Designing a minibinder against a YCII-related protein

The target is a YCII-related domain-containing protein from Actinomycetes.

Target sequence: MFLITLTYVAPLETIDSLRAAHYDNPDGVFAKGLVRLAGPLVPRTGGLIVAEGERAEIEAAVATDPFVTSGAATVQITEFTATRNEFVGRAG

Starting binder: SKKGAKSLKEWLQNELKNLRKQAKSPKHKKRVSELEAELKKAKTVKEFLKIAPKTNKLRAAIAAAN

Predicted structure:
Amino acid sequence: MFLITLTYVAPLETIDSLRAAHYDNPDGVFAKGLVRLAGPLVPRTGGLIVAEGERAEIEAAVATDPFVTSGAATVQITEFTATRNEFVGRAG
Amino acid sequence: SKKGAKSLKEWLQNELKNLRKQAKSPKHKKRVSELEAELKKAKTVKEFLKIAPKTNKLRAAIAAAN
């Protein structure tokens, strides 16, 4: 499991102009089906993405993210073990 | 949005202005001018997204040289 932490450097209006490209990136973590949970921080200083996959796969996909390639955000990738997942076994 | 596209262009323009101030070598100053010219011709978010990685790479190159 990976925690992908995005920290915005550009103004929010600029970040908003890149959001479609971020989610619709054909080489990104969303298009590759790696994402389990994602959303903006509160306050909206960045975003979090929880993803599952191989480290090399996650790093390669994140490196293509328009927020990262543009320099509009910085990124940190933290690997962790999901010893608890409260979504597992829930009736839908 | 039109407002978002304008904001992205202005952000890139400001980034190139800052890079010109930080650039010490003629090579880096020339690269700033090339990207400013490319940005001036661009009109769409898609075009700005092609420029933004080049500006970001130049930022890293100037920082490493300084």

Every structure and every effect on binding described here is a computer prediction, not a measurement.

Q: In the starting binder, our first baseline, Gly4 grazes target Glu13 and Ser17, while Trp11 lies against target Ala10, Pro11, Thr14, Gly71 and Ala72. What do G4K and W11F, both in helix 1, do together?

A: The mutant ranks far worse and has no reliable placement on the target. The smaller phenylalanine ring may cover the tryptophan's patch poorly, though the lysine could also contribute.

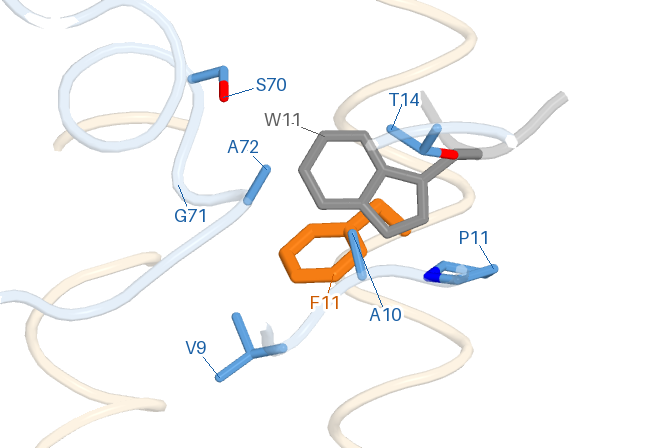
W11F beside target Ala10, Pro11, Thr14, Gly71 and Ala72, with the old side chain gray, the new one orange and target residues blue. Dashes in these pictures mark polar contacts in a single prediction; the description keeps to bonds found in a majority of the models.

Q: Binder Ser33, in helix 2, has no lasting contact with the target. How does S33A fare?

A: It is expected to be a far weaker binder, and its position on the target becomes uncertain. The interface contacts do not explain this.

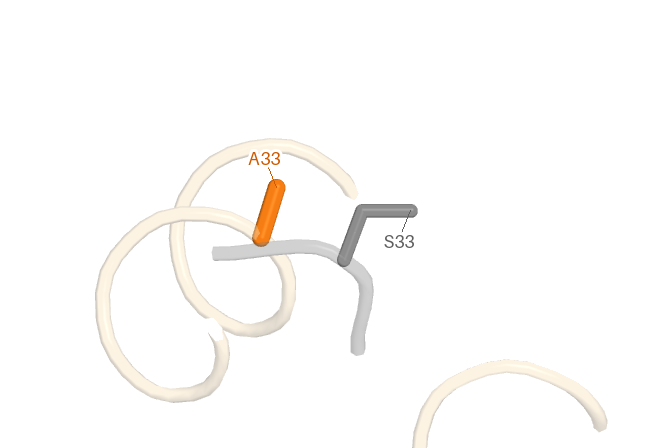
S33A, with no target residue near enough to draw.

Q: What happens with G4Q, at the helix 1 glycine that skims target Glu13 and Ser17?

A: The ranking hardly moves, so the baseline keeps its glycine. Gln4 rests against target Ser17 and hydrogen-bonds to the backbone of Asp16, but these added contacts bring no clear benefit here.

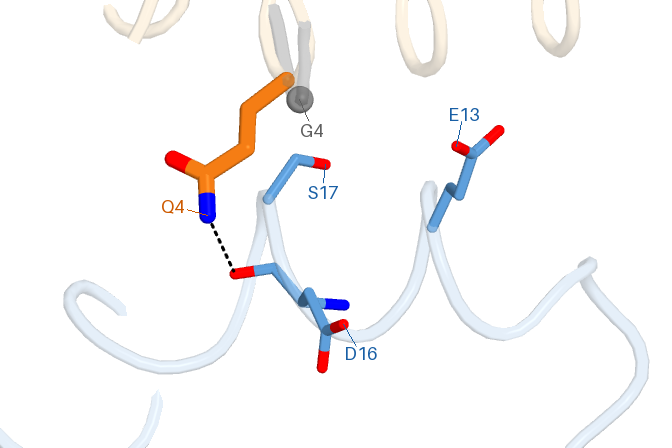
G4Q near target Glu13, Asp16 and Ser17.

Q: In binder helix 3, Leu49 brushes target Leu18, Ala21 and Pro66, and Asn56 leans on target Thr69. What comes of L49E with N56D?

A: The pair ranks far worse, with no dependable complex predicted. Both mutations add negative charge, one beside nonpolar side chains, and the cost of stripping water from either carboxylate may be the reason.

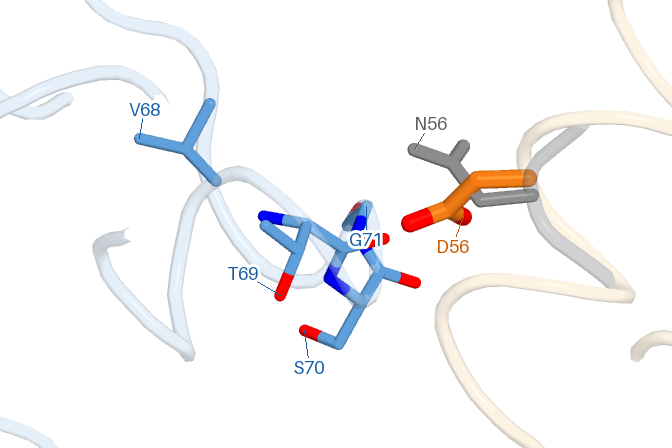
N56D overlaid on the baseline complex, near target Val68, Thr69, Ser70 and Gly71.

Q: Binder Leu8, in helix 1, meets target Leu18, and binder Asn56 meets target Thr69. What if L8P and N56Q are combined?

A: A far weaker binder is expected, and no clear binding mode emerges. Proline lacks the backbone NH that a helix needs and probably distorts helix 1, though the longer amide at position 56 may share the blame.

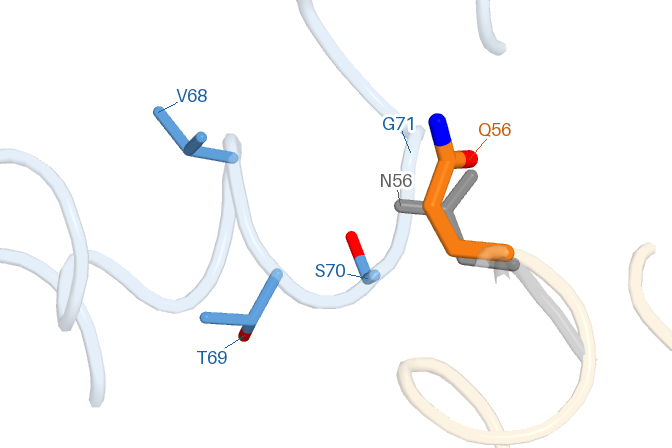
N56Q overlaid on the baseline complex, near target Val68, Thr69, Ser70 and Gly71.

Q: Binder Ser7 sits against target Glu13 and hydrogen-bonds to both the side chain and backbone of Thr14. Binder Val45, in helix 3, just reaches target Ser17. How do S7R and V45L compare with the baseline?

A: They rank far worse, and the mutant cannot be placed with confidence. A long arginine is unlikely to reproduce the close hydrogen bonds of a small hydroxyl. The effect of V45L cannot be separated out.

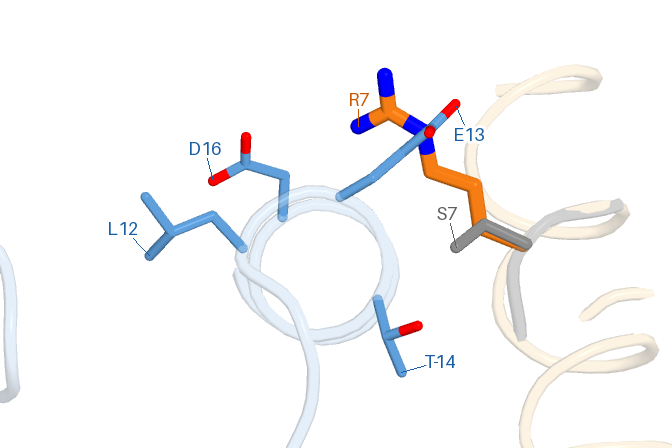
S7R overlaid on the baseline complex, beside target Glu13, Thr14 and Asp16.

Q: G4P replaces the binder glycine that grazes target Glu13 and Ser17, and K27E replaces a helix 2 lysine with no regular target partner. What is the result?

A: This mutant is expected to bind far more weakly, and it finds no settled position. Proline might disturb the start of helix 1, or the charge reversal might affect the binder as a whole.

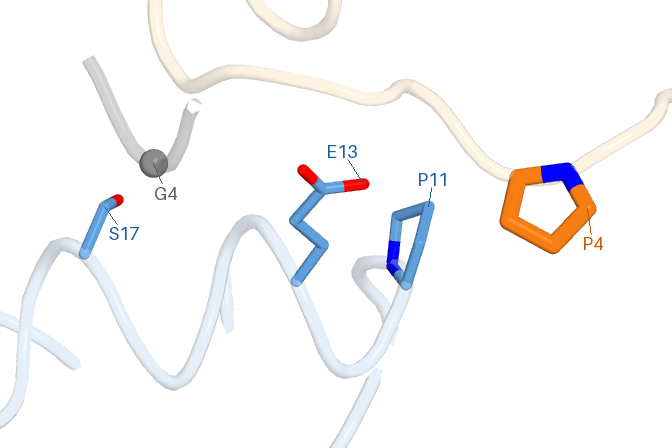
G4P overlaid on the baseline complex, near target Pro11, Glu13 and Ser17.

Q: Binder Lys3, in helix 1, lies along target Glu13, and binder Ala52, in helix 3, touches target Ser70. What do K3Y and A52S do?

A: The ranking is far worse, and the bound arrangement is uncertain. Tyrosine removes a positive charge beside a glutamate, while serine puts a hydroxyl into a methyl contact. Either could be responsible.

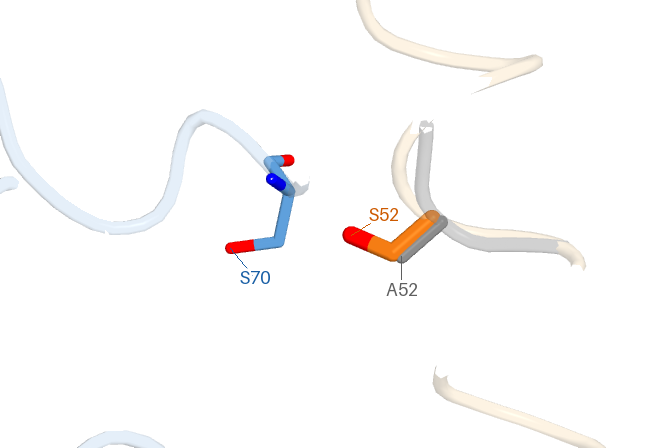
A52S overlaid on the baseline complex, next to target Ser70.

Q: Binder Leu8 contacts target Leu18, whereas binder Glu36, in helix 2, makes no consistent target contact. How does L8F with E36Q fare?

A: It ranks better, and both mutations enter the baseline. Phe8 rests against target Thr14 as well as Leu18, and the backbones of binder Ser7 and Phe8 gain hydrogen bonds to Thr14, although binder Asn56 loses its packing against target Thr69. Gln36 stays out of the interface, so the broader ring is the likelier cause, but neither mutation is tested alone.

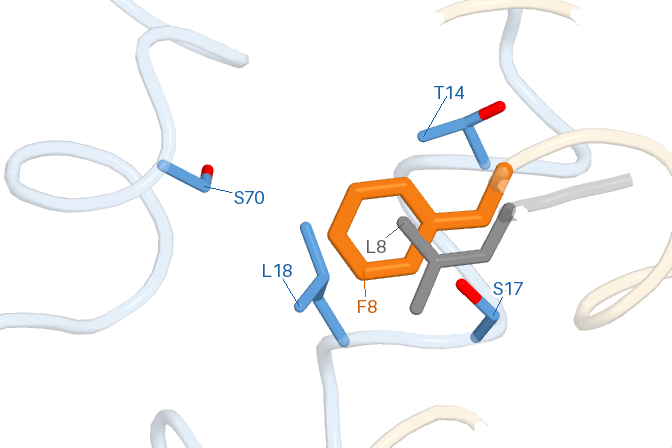
L8F among target Thr14, Ser17, Leu18 and Ser70.

Q: Binder Phe8 now spans target Thr14 and Leu18, and binder Ala52 still touches target Ser70. What follows from F8Y with A52G?

A: The expectation is a far weaker binder, with no trustworthy placement. There may be no room or partner for the tyrosine hydroxyl, and glycine both removes a contacting methyl group and tends to loosen a helix.

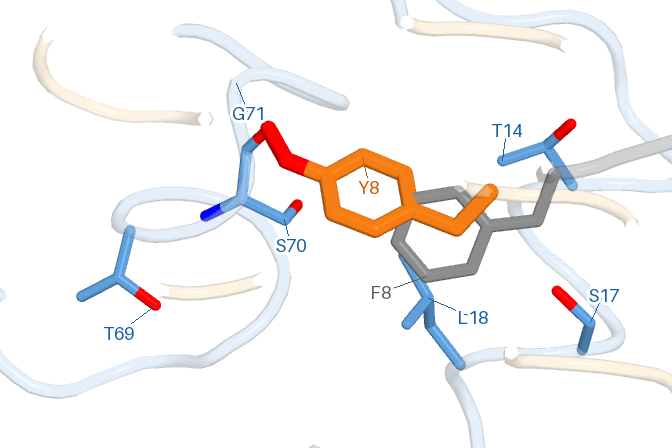
F8Y near target Thr14, Ser17, Leu18, Thr69 and Ser70.

Q: Binder Trp11 covers target Ala10, Pro11, Thr14, Gly71 and Ala72, and binder Asn56 hydrogen-bonds to the backbone of target Thr69. What about W11Y with N56D?

A: Together they rank far worse, leaving the complex poorly defined. Tyrosine offers less ring surface, and aspartate cannot donate a hydrogen bond to a backbone carbonyl as asparagine can, so both are plausible causes.

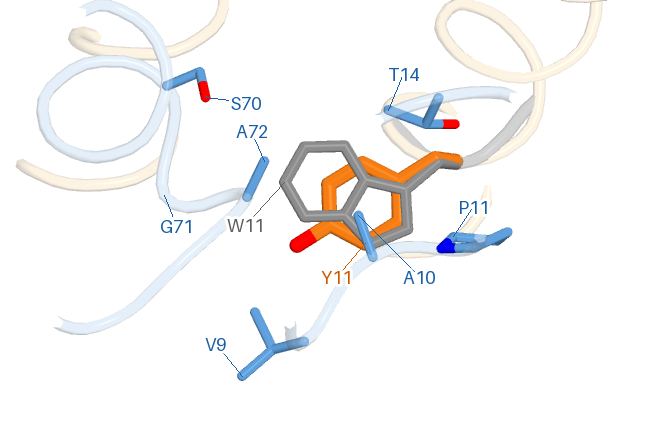
W11Y overlaid on the baseline complex, by target Ala10, Pro11, Thr14, Gly71 and Ala72.

Q: What does F8H do alone, at the binder ring that lies on target Thr14 and Leu18?

A: It is expected to be a far weaker binder, and no convincing complex is found. Histidine is smaller and more polar than phenylalanine, which suggests that this spot needs hydrophobic surface and that an aromatic ring is not enough.

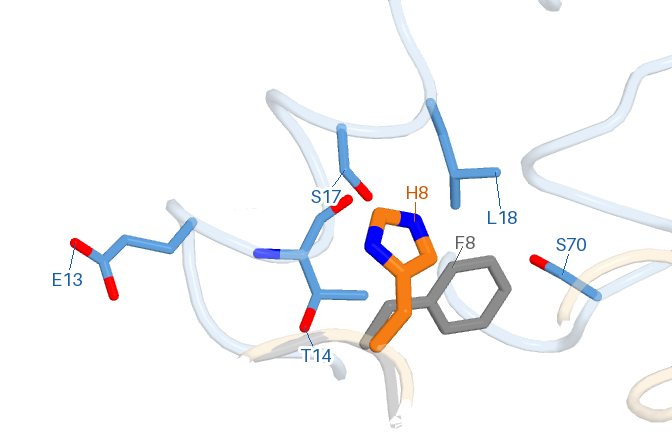
F8H overlaid on the baseline complex, near target Thr14, Ser17 and Leu18.

Q: W11H puts histidine in place of the binder tryptophan that bridges target Ala10, Pro11, Thr14, Gly71 and Ala72. Where does it rank?

A: It comes out about level with the baseline and is not kept. The binder sits differently, with His11 against target Val9, so the tie does not show that histidine can do the tryptophan's job.

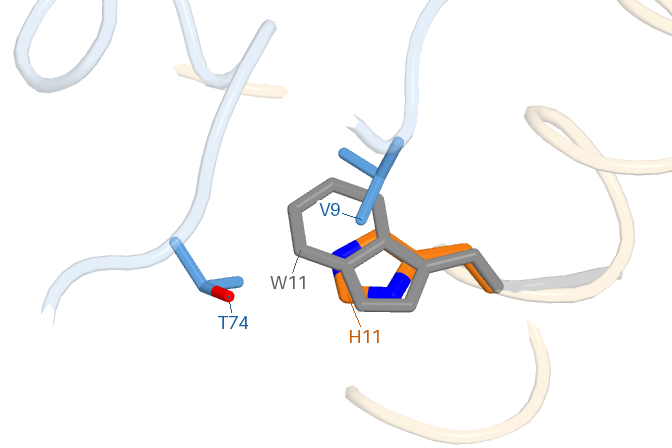
W11H with the two binders superimposed, near target Val9 and Thr74.

Q: Binder Trp11 still lies between the target's Pro11 and Gly71 loops, and binder Asn56 bonds to the backbone of target Thr69. How do W11F and N56P perform?

A: The mutant ranks far worse and lacks a well-defined position. Proline removes the hydrogen-bonding amide and may bend helix 3, possibly compounding the effect of a smaller ring at position 11.

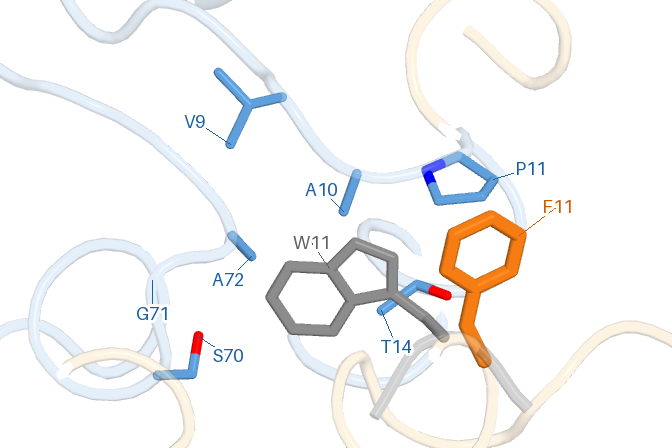
W11F beside target Ala10, Pro11, Thr14, Gly71 and Ala72.

Q: Suppose W11F, on that same patch, comes with V45A, at a binder valine that lightly contacts target Ser17 and Leu18. What then?

A: Far weaker binding is predicted, with no secure fit to the target. Both mutations trim nonpolar surface, which may be the cause, though their shares are unknown.

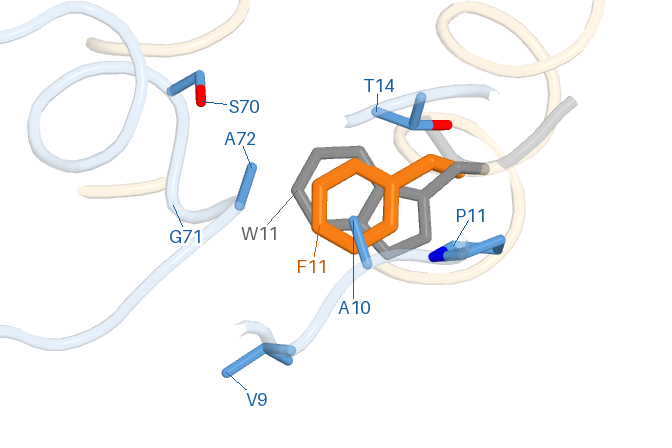
W11F near target Val9, Ala10, Pro11, Gly71 and Ala72.

Q: Binder Ser7 touches target Glu13 and hydrogen-bonds to Thr14, which binder Trp11 also contacts from a helical turn away. What is the effect of S7A with W11F?

A: This pair ranks far worse, and its placement is unreliable. Alanine has no hydroxyl to offer, so the two mutations may loosen neighboring holds on target Thr14 at once.

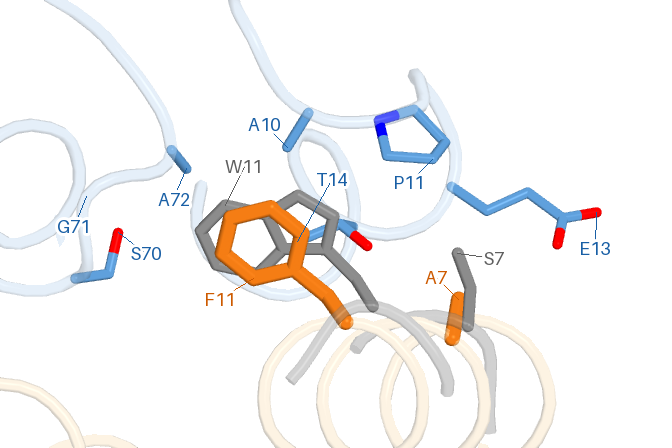
W11F and S7A with target Pro11, Glu13, Thr14, Gly71 and Ala72.

Q: In the baseline carrying L8F and E36Q, binder Gly4 makes glancing contact with target Glu13, Thr14 and Ser17. What does G4Q do here?

A: The mutant is expected to be a far stronger binder and becomes the baseline. Gln4 lies against target Asp16 and Ser17. Elsewhere, binder Phe8 reaches target Ser17, binder Leu49 settles against target Ala21, and binder Asn56 gains a hydrogen bond to the backbone of target Val68.

Glutamine favors a helix more than glycine does and suits this polar edge, so it may help seat both contacting helices. Since it makes little difference in the starting binder, its benefit appears to depend on L8F, E36Q or both.

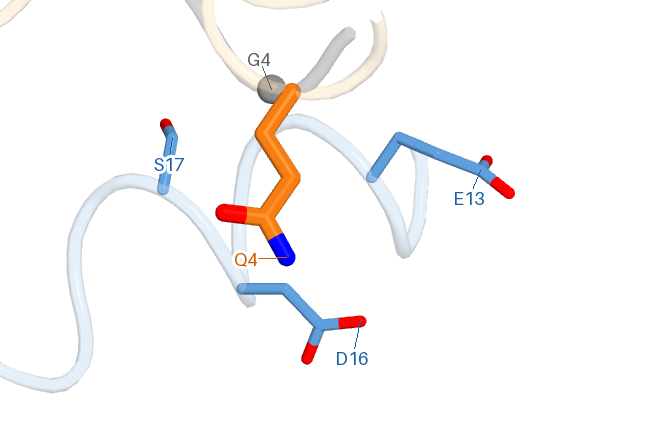
G4Q beside target Glu13, Asp16 and Ser17.

Q: Binder Trp11 retains its contacts with target Ala10, Pro11, Thr14, Gly71 and Ala72. How does W11F fare by itself in this baseline?

A: It ranks far worse, so tryptophan stays. Phe11 keeps the other partners but misses target Pro11. Binder Phe8, Leu49 and Asn56 also lose their packing against target Ser17, Ala21 and Ser70, respectively. The larger indole seems to span the patch and steady the wider interface, which makes W11F a likely contributor in the earlier double mutants that contain it.

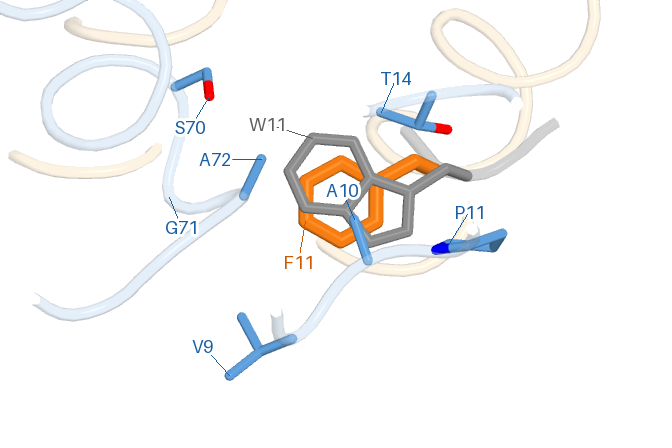
W11F among target Ala10, Pro11, Thr14, Gly71 and Ala72.

Q: Binder Glu15, in helix 1, has no persistent target contact, while binder Leu49 rests on target Leu18 and Ala21. What do E15V and L49M bring?

A: The mutant ranks better, and both mutations are kept. Val15 has no steady partner either, and Met49 contacts target Leu18 but not Ala21. Binder Gln4 and Phe8 lose contact with target Asp16 and Ser17, respectively. The contacts do not explain the gain. A flexible methionine might fit more comfortably, or removing a negative charge might help near an acidic target surface, but neither mutation is isolated.

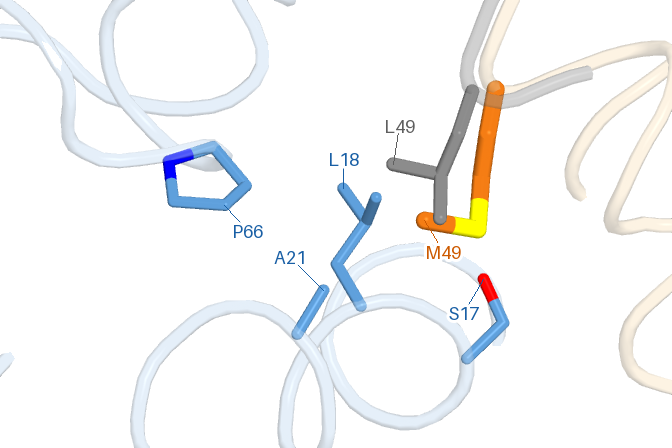
L49M near target Ser17, Leu18, Ala21 and Pro66.

The best design overall carries G4Q, L8F, E15V, E36Q and L49M. It ranks far better than the starting binder, and its interface is predicted with confidence.

Final binder: SKKQAKSFKEWLQNVLKNLRKQAKSPKHKKRVSELQAELKKAKTVKEFMKIAPKTNKLRAAIAAAN

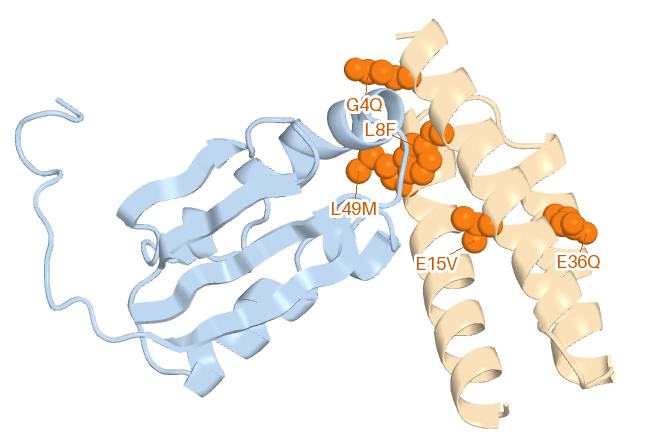
The whole final complex, with the target pale blue, the binder pale orange and side chains that differ from the start as orange spheres.

The predictions favor a binder that lays helix 1 across target Thr14. Tryptophan at binder position 11 covers target Ala10, Pro11, Thr14, Gly71 and Ala72. Hydrophobic phenylalanine at position 8 spans target Thr14 and Leu18, and a small serine at position 7 hydrogen-bonds to Thr14. At the polar edge, binder Lys3 meets target Glu13, while binder Gln4 meets target Ser17 and is favored once Phe8 and Gln36 are present.

On helix 3, the favored design offers nonpolar Val45 and Met49 to target Ser17 and Leu18, a small Ala52 to target Ser70, and the neutral amide of Asn56 to the backbone of target Val68 and Thr69.

The clearest mutations to avoid are W11F, F8H and, outside the interface, S33A, each of which ranks far worse alone. With less certainty, because the evidence comes from double mutants, the predictions also disfavor proline in the contacting helices, acidic residues at binder positions 49 and 56, tyrosine at positions 8 and 11, and the tested replacements of binder Lys3, Ser7, Val45 and Ala52.